Let's begin with a tyrosine. It sits on a helix of our target, a MerR family transcriptional regulator from Bacteroidota, and offers an aromatic face right beside acidic side chains. Nearby, a short loop with exposed backbone runs between two other helices.

Here is the target: MQPEDVILVEEYCLNYAIEETFVFSLEEYGLVELVVANDRKWIPLHQLQVIEKFSHFYYELDINVDGIDAISHLLRKVETMQEEIRLLKSRLNVYEGRP

And here is our starting design, an 85-residue minibinder: SSPEDRAEARAIIKELKATRAELLRVLANDNPSEQEVADVLQKAKDVLRAAYKILRKMGNNDKDLKKALKDILKATRKVFKKFLQ

The two are predicted to dock like this:
Amino acid sequence: MQPEDVILVEEYCLNYAIEETFVFSLEEYGLVELVVANDRKWIPLHQLQVIEKFSHFYYELDINVDGIDAISHLLRKVETMQEEIRLLKSRLNVYEGRP
Amino acid sequence: SSPEDRAEARAIIKELKATRAELLRVLANDNPSEQEVADVLQKAKDVLRAAYKILRKMGNNDKDLKKALKDILKATRKVFKKFLQ
């Protein structure tokens, strides 16, 4: 276990005013991945930004976890489409002499 | 859950609601002192820690305790946003 790469769910939730059961629901839906060590659950530090984003949906917009899941799916779909547009534009620049 | 666990849950719900009322009073103050904000947030943190211990003992299934927790957390987050940003 790399302690500096994770934070305990309990401590994160206390410090950022987030329900533990909310974080566990996110994991249950596959929206975040938690690490199990020493019979405790830990949040990888690289996932804190996404948890904070979902917390804003949940607490400020009153969007439940089902709704967060639907939004996350749609956002991934949009991101995929945006990347495809970027790649198509790059291919057009090659053929048109890239001003 | 045991009768003792349910009694603890009722006691902590009462404390959560009282602390939430304190948070709301601080939120209504346009110019609270830094000490007032720090004190109420520390009290909220202490009550939350106790509430999570009880909720975990009850298998995360006490509906009233979950509601009281969500309510105080909403107030706590508003205090963060108003005074600590």

Every structure and binding outcome that follows is computed rather than measured. The binder meets the site with its second and third helices and the loop between them, and each candidate is made from the best design so far and compared with it.

## Candidate 1: K81N

We start in binder helix 3, where K81N replaces a lysine that forms a salt bridge with target Glu60. The change is predicted to weaken binding. No reliable pose emerges, but asparagine is plausibly too short to reach the glutamate. We keep lysine.

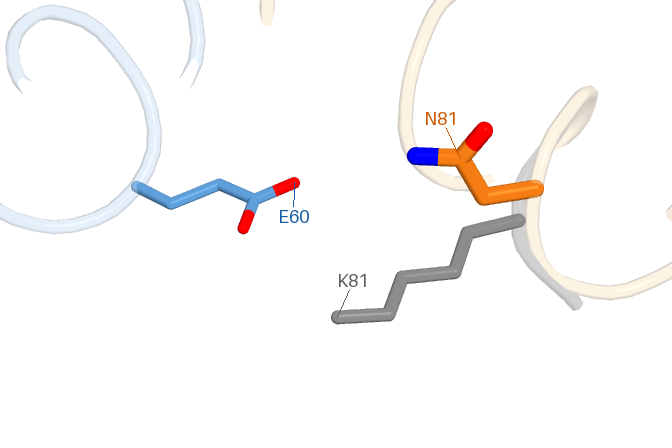
K81N is overlaid on the earlier pose near target Glu60, with the old side chain gray, the new one orange and target residues blue. Only one of the repeated predictions is pictured each time, with dashes for its possible hydrogen bonds; the discussion ignores those that don't recur across predictions.

## Candidate 2: R49K and N60E

R49K changes a helix 2 arginine resting against target Leu14, and N60E a loop asparagine touching target Thr21. Predicted binding weakens, and the binder's placement becomes uncertain. Added negative charge may sit badly on this acidic surface, though we can't separate the replacements. Neither stays.

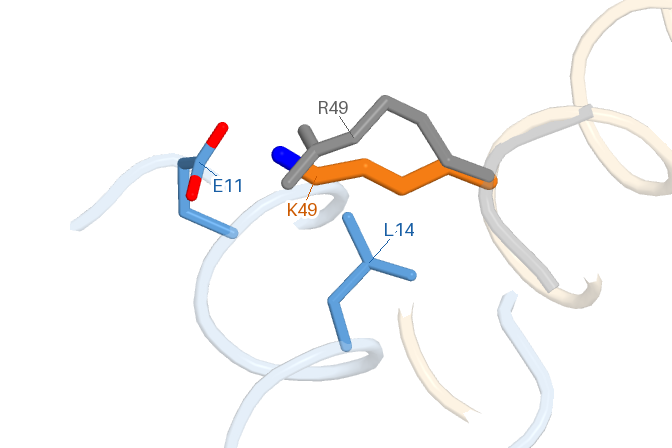
R49K is overlaid on the earlier pose, beside target Glu11 and Leu14.

## Candidate 3: K17E and Y52N

K17E alters a helix 1 lysine with no lasting target contact. Y52N replaces a helix 2 tyrosine that lies against target Leu14 and Glu20 and hydrogen-bonds to the Ile18 backbone. Together they are predicted to weaken binding, so we drop both. Without a dependable pose, we can only suspect that asparagine lacks the reach.

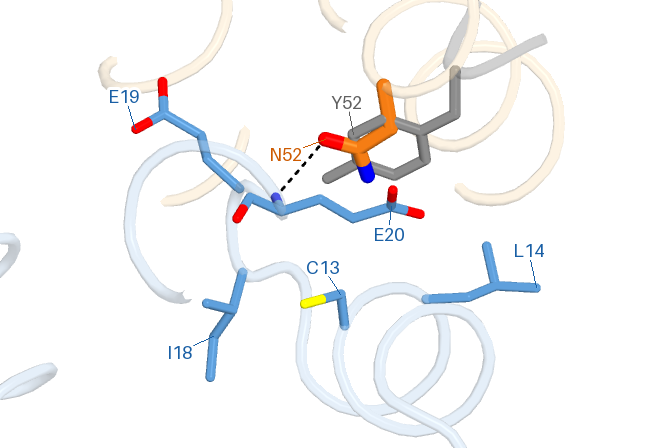
Y52N appears with target Leu14, Ile18 and Glu20.

## Candidate 4: F80K

In helix 3, F80K puts lysine where phenylalanine leans on target Ala17. This replacement is predicted to strengthen binding. The lysine hydrogen-bonds to the backbone of target Asn15, and binder Arg77 gains contact with target Ser55. Backbone carbonyls near a helix end often lack partners, which may be why a donor suits this spot. We carry F80K forward.

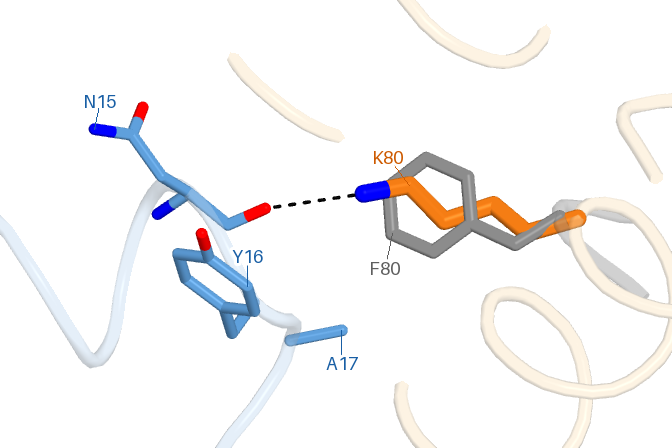
F80K is shown beside target Asn15, Tyr16 and Ala17.

## Candidate 5: L48M

Binder Leu48, in helix 2, only grazes target Leu14, and L48M makes it methionine. Binding is predicted to weaken sharply. The pose is unresolved, and so faint a contact doesn't explain so large a loss. Leucine remains.

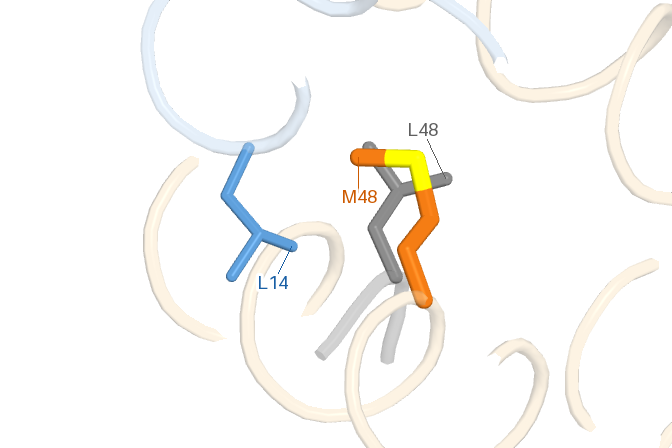
Here is L48M with target Leu14.

## Candidate 6: R56N and N60Y

R56N removes a helix 2 arginine that forms salt bridges with target Glu10 and Glu20, while N60Y enlarges the loop residue touching target Thr21. The pair is predicted to weaken binding greatly, and we discard it. No trustworthy pose results; lost charge pairing, added bulk or both could be responsible.

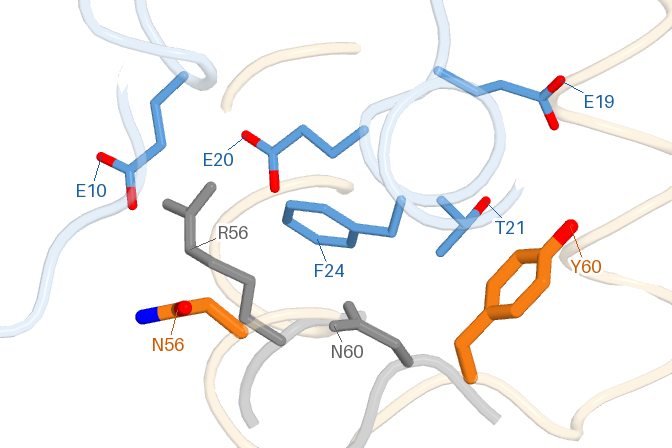
R56N and N60Y are overlaid on the earlier pose, near target Glu10, Glu20 and Thr21.

## Candidate 7: K70S and T76W

Along helix 3, K70S shortens a lysine lying against target Tyr58 and Tyr59, our opening tyrosine. T76W enlarges a threonine touching target Ala17. Predicted binding is much weaker, with no settled placement. Serine may give up the aromatic contacts, or tryptophan may crowd the target's loop. We keep neither.

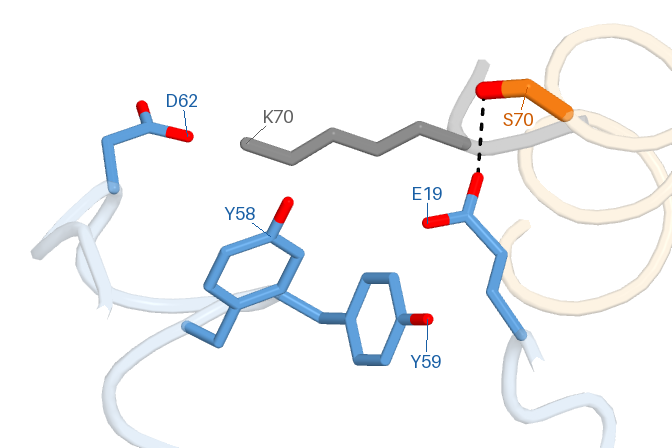
K70S is drawn with target Glu19, Tyr58 and Tyr59.

## Candidate 8: K74R

Binder Lys74, in helix 3, rests on target Tyr59 and pairs with Asp62. K74R preserves its charge. The prediction is a large weakening of binding. Arginine retains the salt bridge but loses target Tyr59, as do binder Lys70 and Leu73, while binder Arg77 leaves target Ser55. The broader tip probably disturbs the shared packing around that ring, so lysine stays.

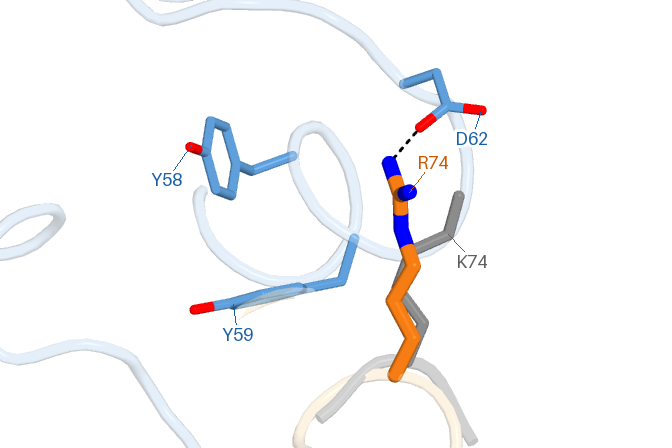
K74R appears alongside target Tyr58, Tyr59 and Asp62.

## Candidate 9: K45M and K74Y

K45M replaces a helix 2 lysine that touches target Leu14 and hydrogen-bonds to Asn15. K74Y replaces the lysine at target Tyr59 and Asp62. These are predicted to weaken binding severely, and both are dropped. The pose is uncertain, but each removes a positive charge with a polar partner, so either could contribute.

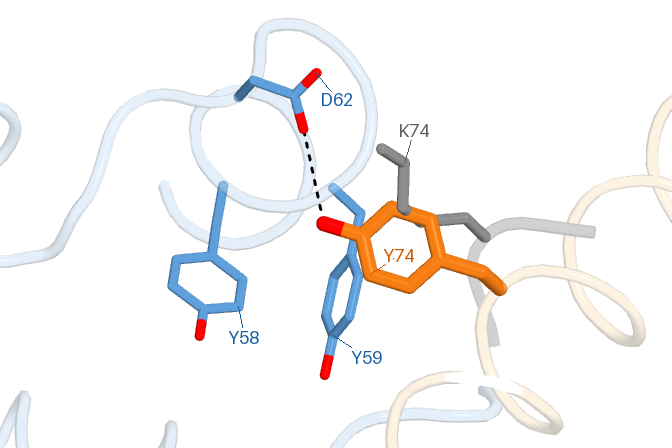
This view shows K74Y with target Tyr58, Tyr59 and Asp62.

## Candidate 10: R77H

Now consider R77H, in helix 3. The arginine hydrogen-bonds to the target backbone at Tyr16 and Ala17, touches Ala17, Ser55 and Tyr59, and pairs with Glu60. Histidine is predicted to weaken binding substantially. It keeps just the Ala17 hydrogen bond and Tyr59 contact. Binder Lys81 picks up target Glu60, but binder Lys70 and Lys80 lose target Tyr59 and Asn15, respectively. Shorter and mostly neutral, histidine seems unable to tie the site together. We retain arginine.

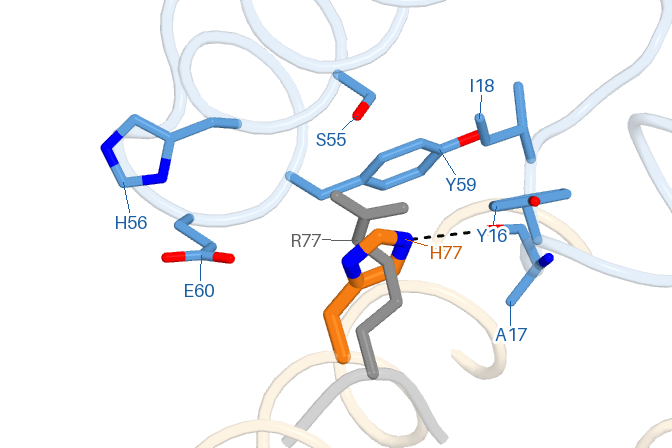
R77H is shown among target Tyr16, Ala17, Ser55, Tyr59 and Glu60.

## Candidate 11: R56H

R56H changes only the binder arginine paired with target Glu10 and Glu20. Much weaker binding is predicted, and no clear pose forms. Histidine probably lacks the charge and length to serve those glutamates. The best design so far is unchanged.

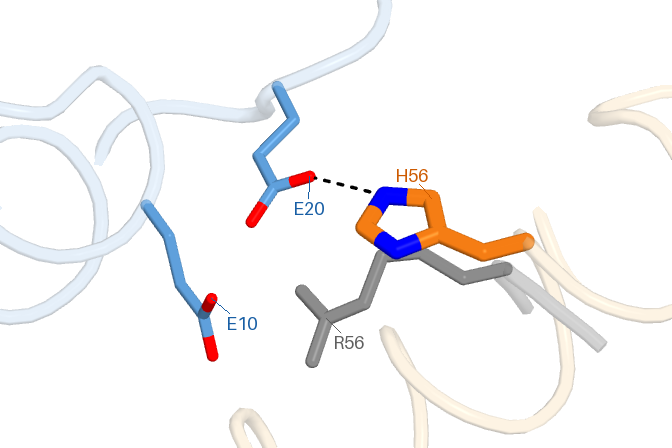
Target Glu10 and Glu20 are drawn with R56H.

## Candidate 12: T19I and K81R

T19I is in helix 1 and K81R in helix 3. In the best design so far, neither old residue holds a steady target contact. This combination is predicted to strengthen binding. Binder Arg81 forms a salt bridge with target Glu60, while Ile19 stays out of the interface. Arginine looks the likelier cause, but the comparison doesn't isolate it. Both go forward.

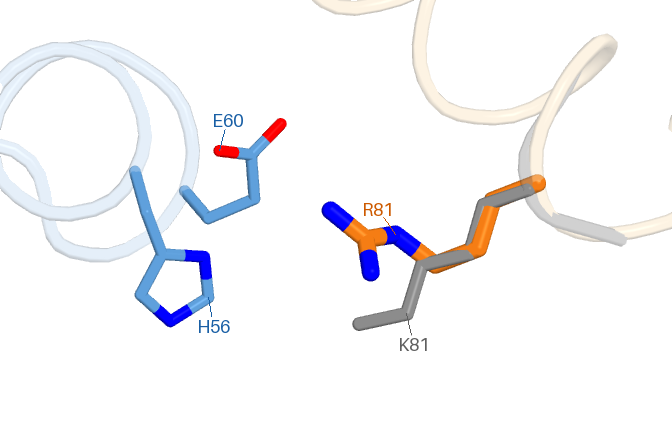
K81R appears next to target His56 and Glu60.

## Candidate 13: Y52Q

Y52Q replaces the binder tyrosine that now touches target Cys13, Leu14 and Glu20 and hydrogen-bonds to the Ile18 backbone. Predicted binding strengthens. Glutamine lies against target Glu20 and hydrogen-bonds to its backbone. Binder Leu48 and Thr76 settle onto target Leu14 and Ala17, respectively, though binder Arg77 loses a hydrogen bond to target Ser55. Perhaps glutamine permits closer packing than tyrosine while reaching backbone that asparagine cannot. We adopt it.

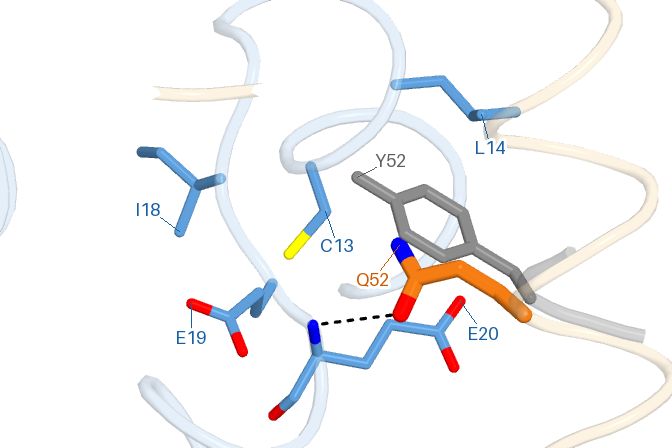
Y52Q is pictured with target Cys13, Leu14, Ile18 and Glu20.

## Candidate 14: N60W

In the binder's loop, N60W puts tryptophan in place of the asparagine at target Thr21. It is predicted to weaken binding markedly. Yet tryptophan touches target Glu20, Thr21 and Phe24, and binder Arg77 gains a salt bridge with target Glu52. These added contacts don't explain the result. Asparagine stays.

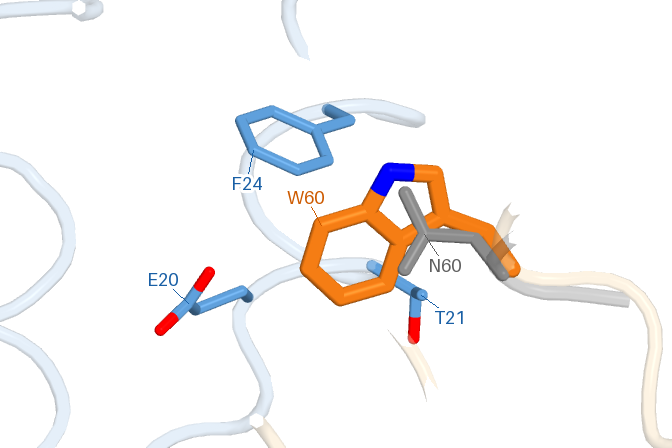
Here N60W appears with target Glu20, Thr21 and Phe24.

## Candidate 15: L73K

Binder Leu73, in helix 3, nestles among target Ala17, Ile18, Glu19 and Tyr59, and L73K gives it a charge. Predicted binding weakens steeply, leaving no reliable pose. Burying a charge at the center of the interface is probably costly. We keep leucine.

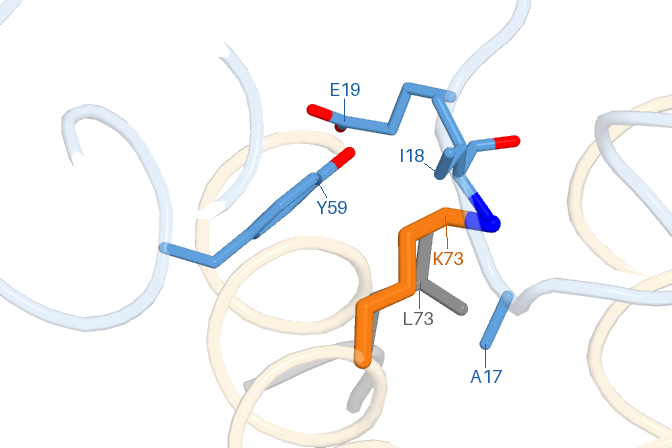
L73K is shown among target Ala17, Ile18, Glu19 and Tyr59.

## Candidate 16: L48A

L48A trims the helix 2 leucine now resting on target Leu14. Predicted binding is essentially unchanged. Alanine only brushes that residue. Binder Lys70 gains target Glu19, while binder Leu73 and Arg81 lose packing against target Tyr59 and Glu60, respectively. The leucine's contact seems dispensable, but with nothing gained we leave it in.

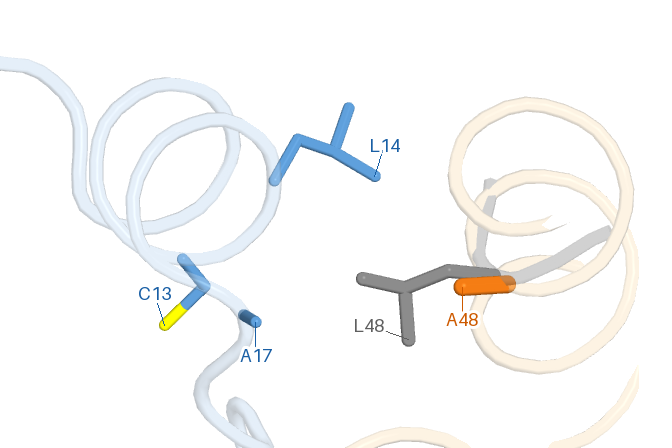
L48A is drawn near target Cys13, Leu14 and Ala17.

## Candidate 17: R81M

R81M removes the charge from the binder arginine that lies against target Glu60 and forms a salt bridge with it. Binding is predicted to hold about level. Methionine still touches the glutamate, which, given asparagine's earlier result, suggests that length matters more than charge here. Arginine remains.

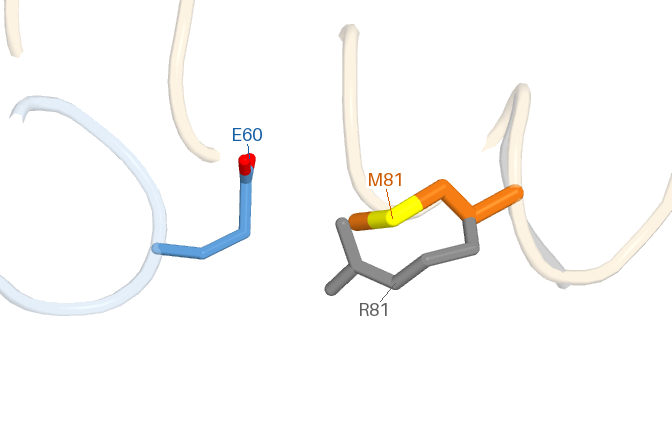
This close-up shows R81M and target Glu60.

## Candidate 18: L48W and K80Y

L48W enlarges the leucine on target Leu14, and K80Y replaces the lysine bonded to the target's Asn15 backbone. Together they are predicted to weaken binding greatly, and the placement is unclear. Tryptophan may crowd the interface, or tyrosine may forfeit the backbone bond. Neither is kept.

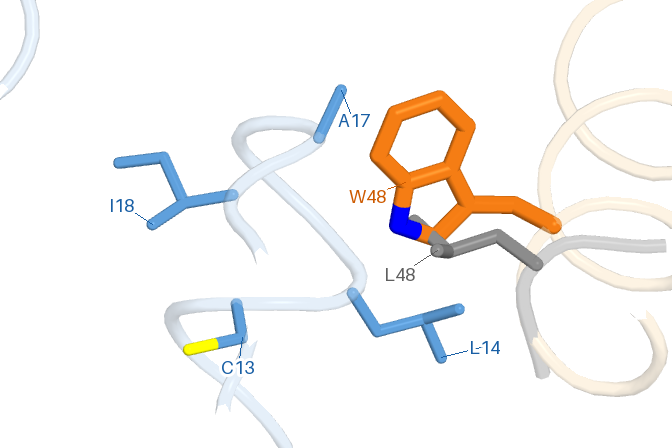
L48W appears with target Cys13, Leu14, Ala17 and Ile18.

## What this target wants

The overall best is candidate 13, carrying T19I, Y52Q, F80K and K81R, and it is predicted to bind far more strongly than the start.

Here is its sequence: SSPEDRAEARAIIKELKAIRAELLRVLANDNPSEQEVADVLQKAKDVLRAAQKILRKMGNNDKDLKKALKDILKATRKVKRKFLQ

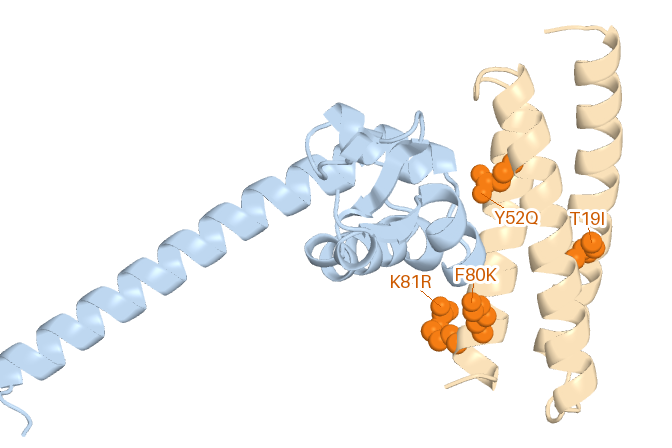
The final complex shows the target in pale blue and the binder in pale orange, with side chains that differ from the start as orange spheres.

So what do the predictions favor? At the center, they favor binder Leu73 as a hydrophobic anchor between the target's loop and Tyr59. Binder Lys70 and Lys74 lie along that same ring, the latter also pairing with target Asp62, and binder Arg77 reaches from the target's Tyr16 backbone across to Glu60.

Around this core, they favor long polar side chains: binder Arg56 for target Glu10 and Glu20, and binder Gln52 and Lys80 for the target backbone at Glu20 and Asn15. Binder position 81 appears to need length, with arginine and methionine faring alike. Binder Lys45, Arg49 and Thr76 add contacts, though they, like Lys70, are never changed alone.

The predictions argue against charge at binder position 73, histidine at 56 or 77, and large rings at 60. Position 48 tolerates alanine, but methionine fares poorly where it is tried. And beware of replacements that merely look conservative: arginine at binder position 74 keeps the salt bridge and loses the tyrosine we began with.